Client: The target is bacterial gamma-aminobutyraldehyde dehydrogenase: MQTQLLIEGKLVTGEGEKQPVYNPATGELLLEIAEASAAQVDAAVQAADRAFVVWGQTTPKTRAECLLKLADAIEAHGEDFARLESLNCGKPLHCALGDEIPAVVDVFRFFAGAARCLNGLAAGEYLDGHTSMIRRDPVGVVASIAPWNYPLMMAAWKLAPALAAGNCVVIKPSEITPLTALKLGELAKDIFPAGVLNVLFGRGKTVGDPLTGHEKVRMVSLTGSIATGGTYHRPYGILH

The starting minibinder is: MKEAVFELGDGTRVTISPNEDDPDLLDVIVQDKDGNIWRYEVEVSPFDDNMVMFFVPLPGGKIIMITVFFDKDDKFRFQ

Computed backbone of the complex, before any changes:
Amino acid sequence: MQTQLLIEGKLVTGEGEKQPVYNPATGELLLEIAEASAAQVDAAVQAADRAFVVWGQTTPKTRAECLLKLADAIEAHGEDFARLESLNCGKPLHCALGDEIPAVVDVFRFFAGAARCLNGLAAGEYLDGHTSMIRRDPVGVVASIAPWNYPLMMAAWKLAPALAAGNCVVIKPSEITPLTALKLGELAKDIFPAGVLNVLFGRGKTVGDPLTGHEKVRMVSLTGSIATGGTYHRPYGILH
Amino acid sequence: MKEAVFELGDGTRVTISPNEDDPDLLDVIVQDKDGNIWRYEVEVSPFDDNMVMFFVPLPGGKIIMITVFFDKDDKFRFQ
């Protein structure tokens, strides 16, 4: 299993405390992974900030090609991703393989196309009615905090639009379910320029807080659920 | 009604809850480390089956991008 962090285009071992990773369906310990140190969090953000100088000025075509390469790599390793997701999240293997992995691949392909169409889509501007990452100039370094219940899918939804828009990303998966995000980092190492995508691992207090509080982070991507009342066609969320 | 609370490493706290008067709105409350409070209302306009994404600009220039899951039939659906 891939357990190394991705920082500035290199796979590196965490310098922090080892954290246990379990299979939630069986309760079995899968392995222990060293979390990032505060210095490694800073190094990842600094690397993303440096990479942004070039990446933020790339053409939409260049960014789309990288996203398509990542989509192809995920698809080619689909069984490995599905096995990791099933093992670390406890979901059935056939659901991960048949439903989730194809959907993840589709997200990256969708945003690869969207990157090239930003200024030509009136629908894109309408869909972004309040704000848009794809239509607007990139902001710089995005810190992404992914939830545990959809590790790979939520990584895709945080990464694809941010990268398509020309941002650089530092993502921290949940310490409960890191395995597919760490594998994604391994694949991405040879697809994106160094520092464009960085993947950390660790707890909210020791890794998440230094990341989200970092002065060079321009955007923090968070995920939650809410319950809203309504009798309309509008979708609802469930909030804890 | 329930709410989502996010605490950032710089001391910023973001609270999101359904608007009690308008089911199409979310209330967003941002409190910084110094106790200053900003309030926003965000229209929930789904682009996708059960997810909405929106931005909350903070006073210091940092942006919070929030992804919220919801169920169209008031049911939670995960794989």

Consultant: All structures and outcomes here come from computer predictions, not measurements.

Client: If we swap in T67→W, is the binder predicted to hold on any differently?

Consultant: Not really, so T67 stays. This residue in the binder's sixth strand forms backbone hydrogen bonds with target L222 and G224 and touches T223. Tryptophan keeps all that and reaches M133, M154 and W157. But the binder shifts and its L8 leaves target V220 and L222, perhaps cancelling the gain.

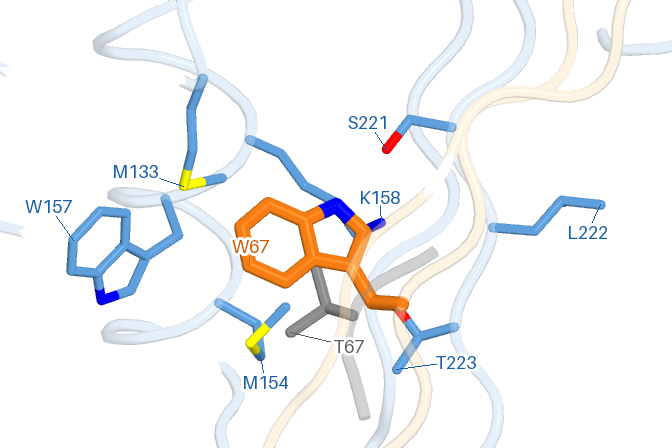
T67→W near target M133, M154 and W157, with the old side chain gray, the new orange and target residues blue. The close-ups each come from a single predicted structure, whose polar contacts are dashed; the text goes by what most predictions agree on, which may be fewer bonds.

Client: Is G9→A with F69→W predicted to improve on the best design so far?

Consultant: No, it is a step backward. Originally, the binder's loop residue G9 hydrogen-bonds through its backbone to target T212, while F69 in the sixth strand rests against M154 and T223. The variant has no reliable modelled placement, so contacts cannot explain the loss.

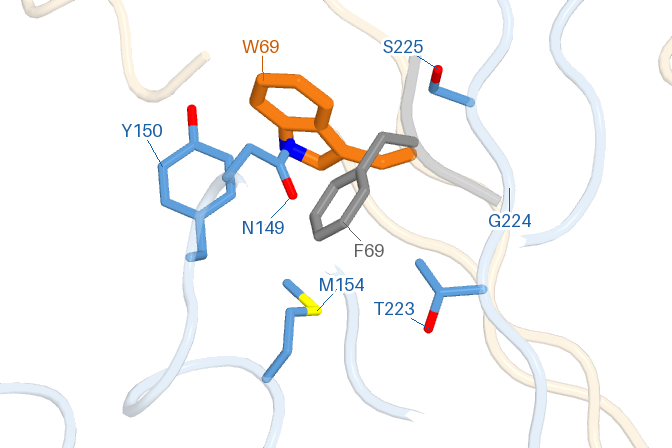
F69→W with target Y150, M154 and T223.

Client: Evaluate the effect of F55→H with M65→E on affinity.

Consultant: Predicted affinity increases, and both changes carry forward. In the fifth strand, H55 keeps phenylalanine's contact with target M219 and adds R135. In the sixth, E65 keeps methionine's contacts and backbone bonds, and adds a hydrogen bond to target S221. A carboxylate suits a serine hydroxyl, though either change could be responsible.

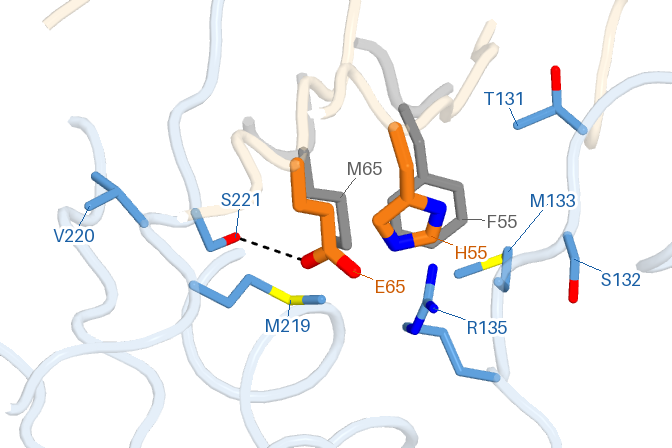
M65→E and F55→H with target R135, M219 and S221.

Client: What happens to binding with E3→Y and R77→I?

Consultant: It is predicted to stay put, so neither is kept. Neither original loop residue engages the target consistently. Y3 doesn't either, and I77 only grazes target N149, probably too little to matter.

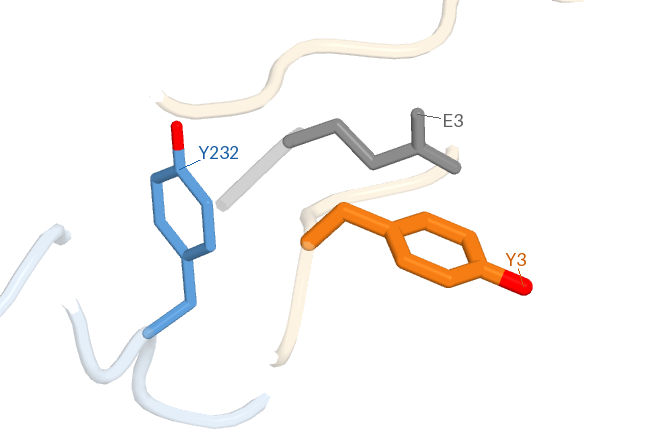
E3→Y with target Y232.

Client: With H55→Y and F78→Q, should the binder hold on differently?

Consultant: Yes, it is predicted to hold on better, and this becomes the best design so far. Y55 retains target M219 and trades R135 for I134, hydrophobic company that may suit its larger ring. Near the binder's end, F78 brushed target S225, while Q78 also brushes T223 and G224. The binder moves too, bringing its K2, P18 and I64 against target A227, I226 and L222, respectively. Neither change can claim sole credit.

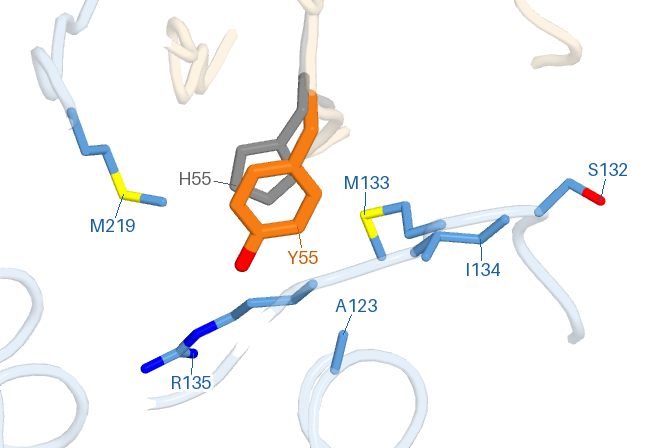
H55→Y with target I134, R135 and M219.

Client: Is E65→K predicted to be an improvement?

Consultant: No, a step backward, so E65 stays. Lysine keeps the backbone bonds to target V220 and L222 but loses the hydrogen bond to S221. That loss may matter, although the charge also reverses and neighboring contacts rearrange.

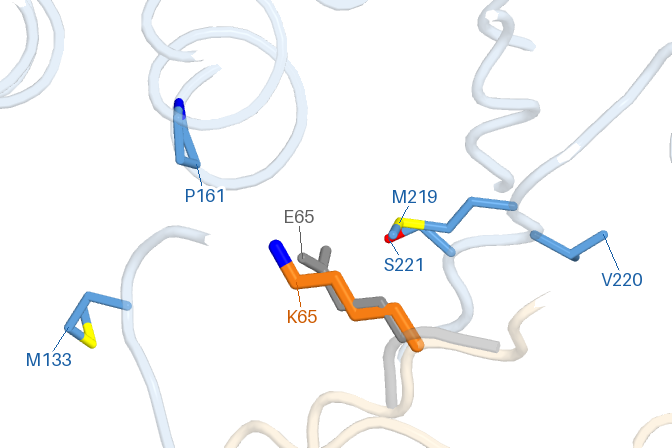
E65→K with target M219, V220 and S221.

Client: How does R77→L affect affinity?

Consultant: There is no discernible predicted effect, and R77 remains. Arginine skims target W148, and leucine skims Y150 instead. This loop position seems too peripheral for a hydrophobic side chain to pay off.

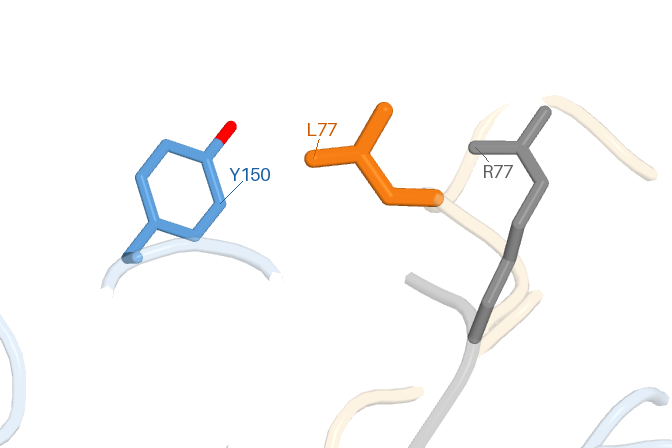
R77→L with target Y150, the old binder overlaid on the new pose.

Client: What happens to binding with D10→S and E65→D?

Consultant: It is predicted to fall sharply, so both are dropped. Loop residue 10 just grazes target G213 either way. D65 still hydrogen-bonds to target S221, so that bond alone is no guarantee. Binder K62 loses its bond to target T212, and binder K2 leaves A227. The shorter acid may fit less well, but D10→S could be responsible.

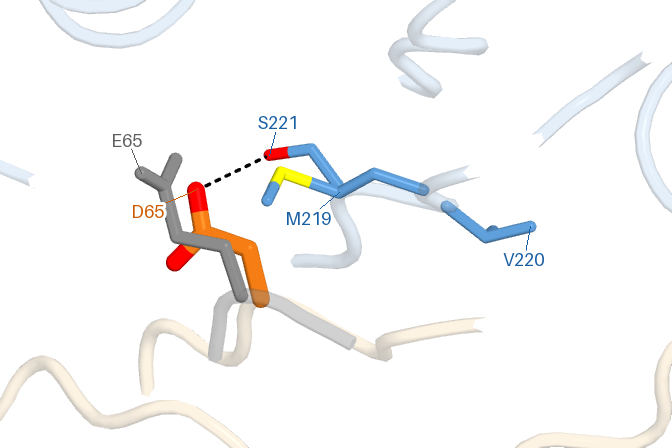
E65→D with target M219, V220 and S221.

Client: If we swap in K2→E and M51→Q, does the hold change?

Consultant: Not really, by the prediction, and neither is kept. Binder K2 rests against target A227, whereas glutamate only brushes I226 and A227. Fifth-strand M51 has no lasting contact by now, and glutamine merely skims target H130. Both positions appear tolerant.

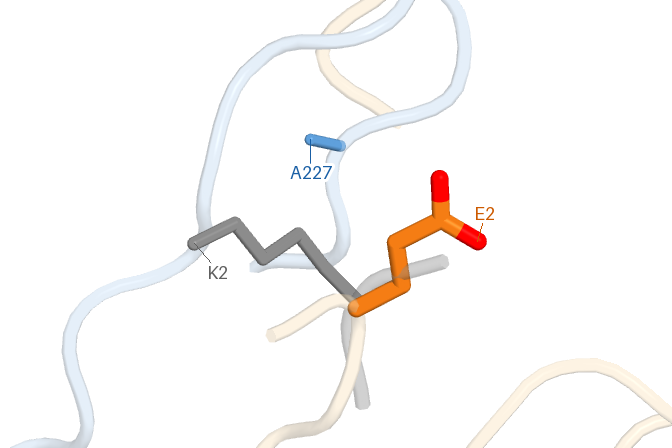
K2→E with target A227.

Client: Does I63→V with F69→V beat the best design so far?

Consultant: No, it is a predicted step backward. Both sixth-strand residues keep their backbone bonds, and V63 still meets target M219. V69, however, loses the ring's contacts with target M154 and T223. Valine is probably too short there, though the changes aren't separated.

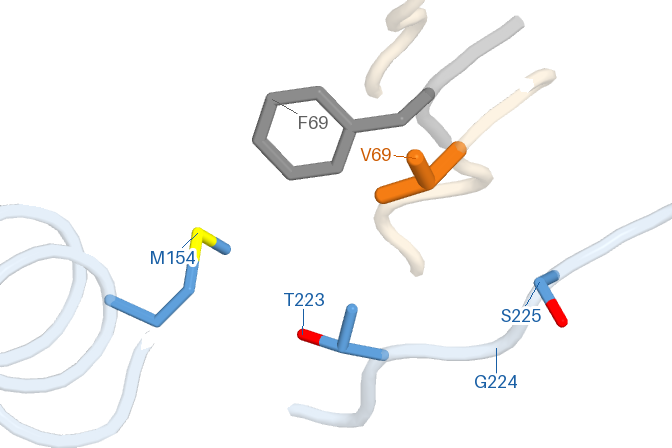
F69→V with target M154 and T223.

Client: Evaluate the effect of E3→Q with Q78→F on affinity.

Consultant: Predicted affinity decreases, so both are discarded. Binder residue 3 trades a faint touch on target S225 for one on Y232. F78 gives up glutamine's light contacts with target T223, G224 and S225. Such marginal contacts don't clearly explain the decline.

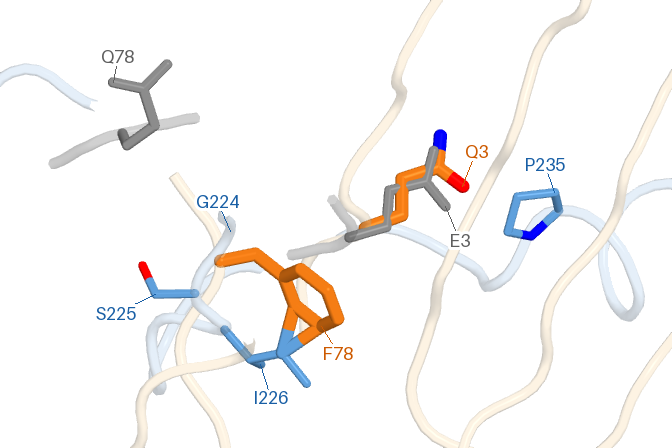
Q78→F and E3→Q with target G224, S225 and P235, the old binder overlaid on the new pose.

Client: What happens to binding with D24→N and Q78→Y?

Consultant: It likely stays put in the prediction, and neither is adopted. Loop residue 24 makes no persistent contact either way. Y78 also loses glutamine's light contacts, which suggests they are dispensable.

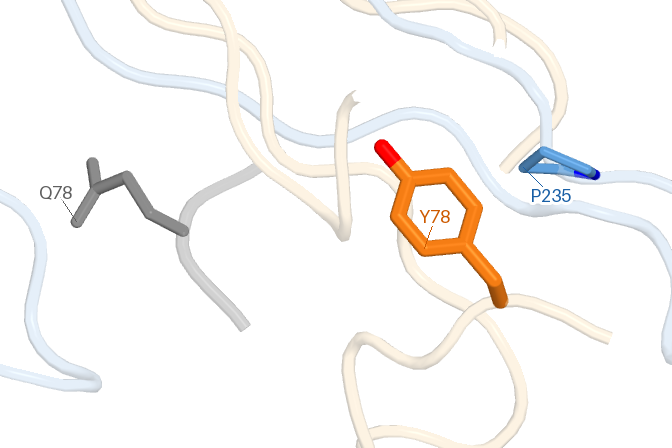
Q78→Y with target P235, the old binder overlaid on the new pose.

Client: With D10→E and F69→M, does the binder hold on differently?

Consultant: Yes, its predicted hold is much weaker, so neither stays. E10 sits more fully against target G213, and M69 keeps M154 and T223 while adding Y150. Those added contacts don't explain the drop. Flexible methionine may replace a rigid ring poorly, but both variants altering D10 also fare very badly.

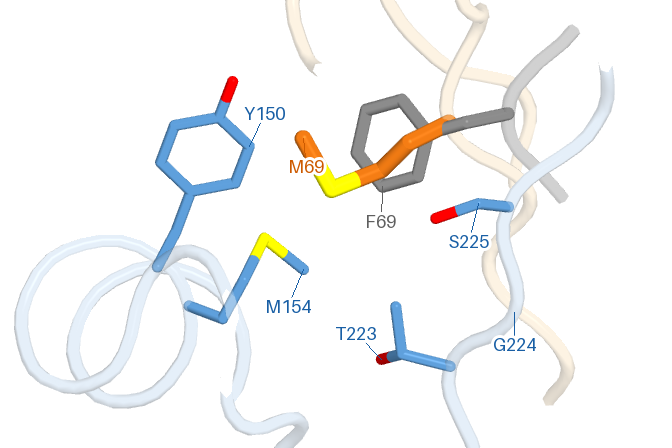
F69→M with target Y150, M154 and T223.

Client: Is G9→A with M53→I predicted to be an improvement?

Consultant: No, it is a large step backward. A9 touches target D209 but loses the backbone bond to T212, and neighboring binder L8 leaves T212 too. In the fifth strand, I53 loses methionine's contact with target Y126. Glycine may allow a loop shape that alanine hinders, though both G9→A variants carry a second change.

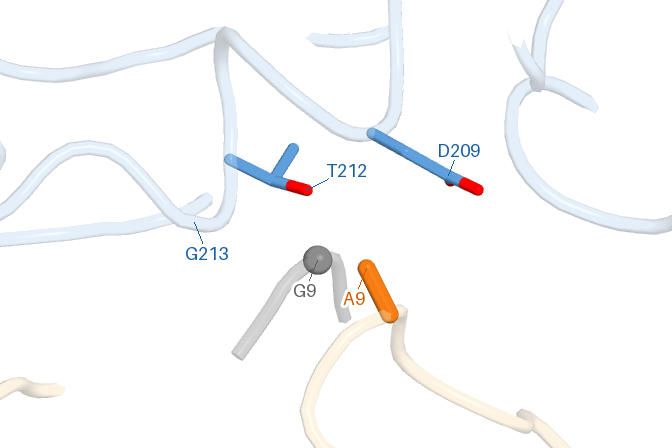
G9→A with target D209, T212 and G213.

Client: How do E65→I and T67→Q affect affinity?

Consultant: Predicted affinity decreases greatly, and both are rejected. The backbone bonds survive and Q67 adds a hydrogen bond to target T223. But isoleucine's side chain cannot hydrogen-bond to target S221, and binder K62 loses its bond to H214. This fits a preference for glutamate at 65 without proving it.

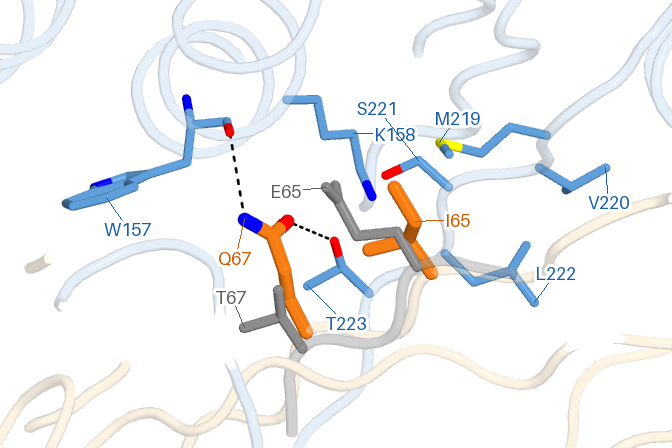
E65→I and T67→Q with target S221, L222 and T223.

Client: What happens to binding with P18→F?

Consultant: It is predicted to go up, and the change is kept. Both residues, in the binder's second strand, lie against target I226, while binder K2 loses A227 in the variant. The broad ring may cover that hydrophobic side chain better, and removing proline may ease the strand.

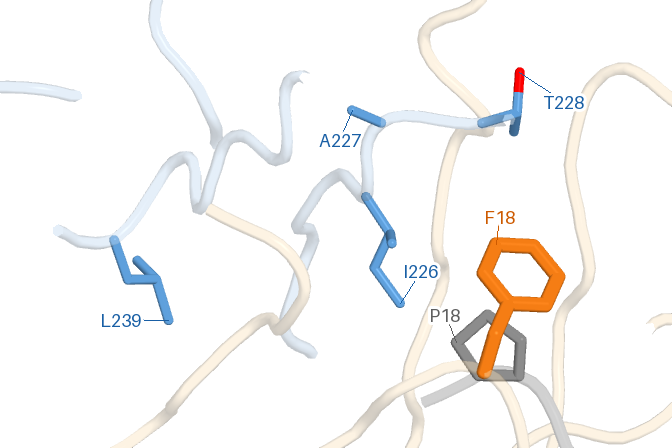
P18→F with target I226, A227 and L239.

Client: Which design is best overall, and what does this target want?

Consultant: That last variant, predicted to be far better than the start, with a confidently modelled interface. It carries P18→F, F55→Y, M65→E and F78→Q: MKEAVFELGDGTRVTISFNEDDPDLLDVIVQDKDGNIWRYEVEVSPFDDNMVMFYVPLPGGKIIEITVFFDKDDKFRQQ

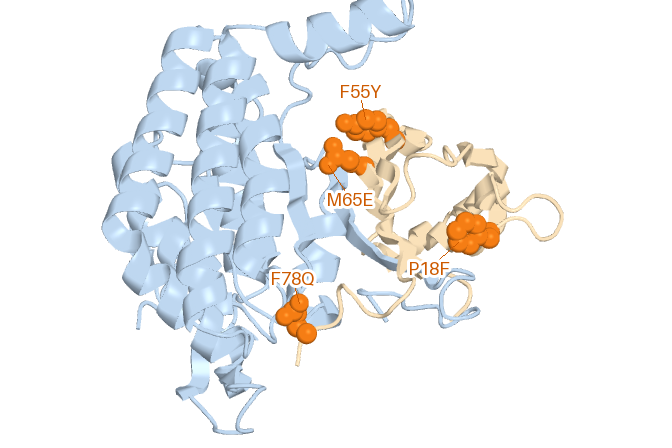
The final complex, with the target pale blue, the binder pale orange and side chains differing from the start as orange spheres.

Consultant: The predictions favor a binder strand paired along the target's R218 to T228 stretch, through backbone bonds from I63, E65, T67, F69 and D71. On that strand, they favor glutamate at 65 facing target S221 and phenylalanine at 69 against M154 and T223. Around it, they favor hydrophobic cover: binder F6 and I64 on target L222, Y55 on M219, and I16, F18 and V68 on I226. Binder G9 and K62 hydrogen-bond to target T212.

They argue against lysine at 65 and, less certainly because the changes came in pairs, against other replacements of E65, F69, G9 or D10. Added bulk at 67 or hydrophobicity at 77 brings no predicted gain, so extra contacts alone are a poor guide.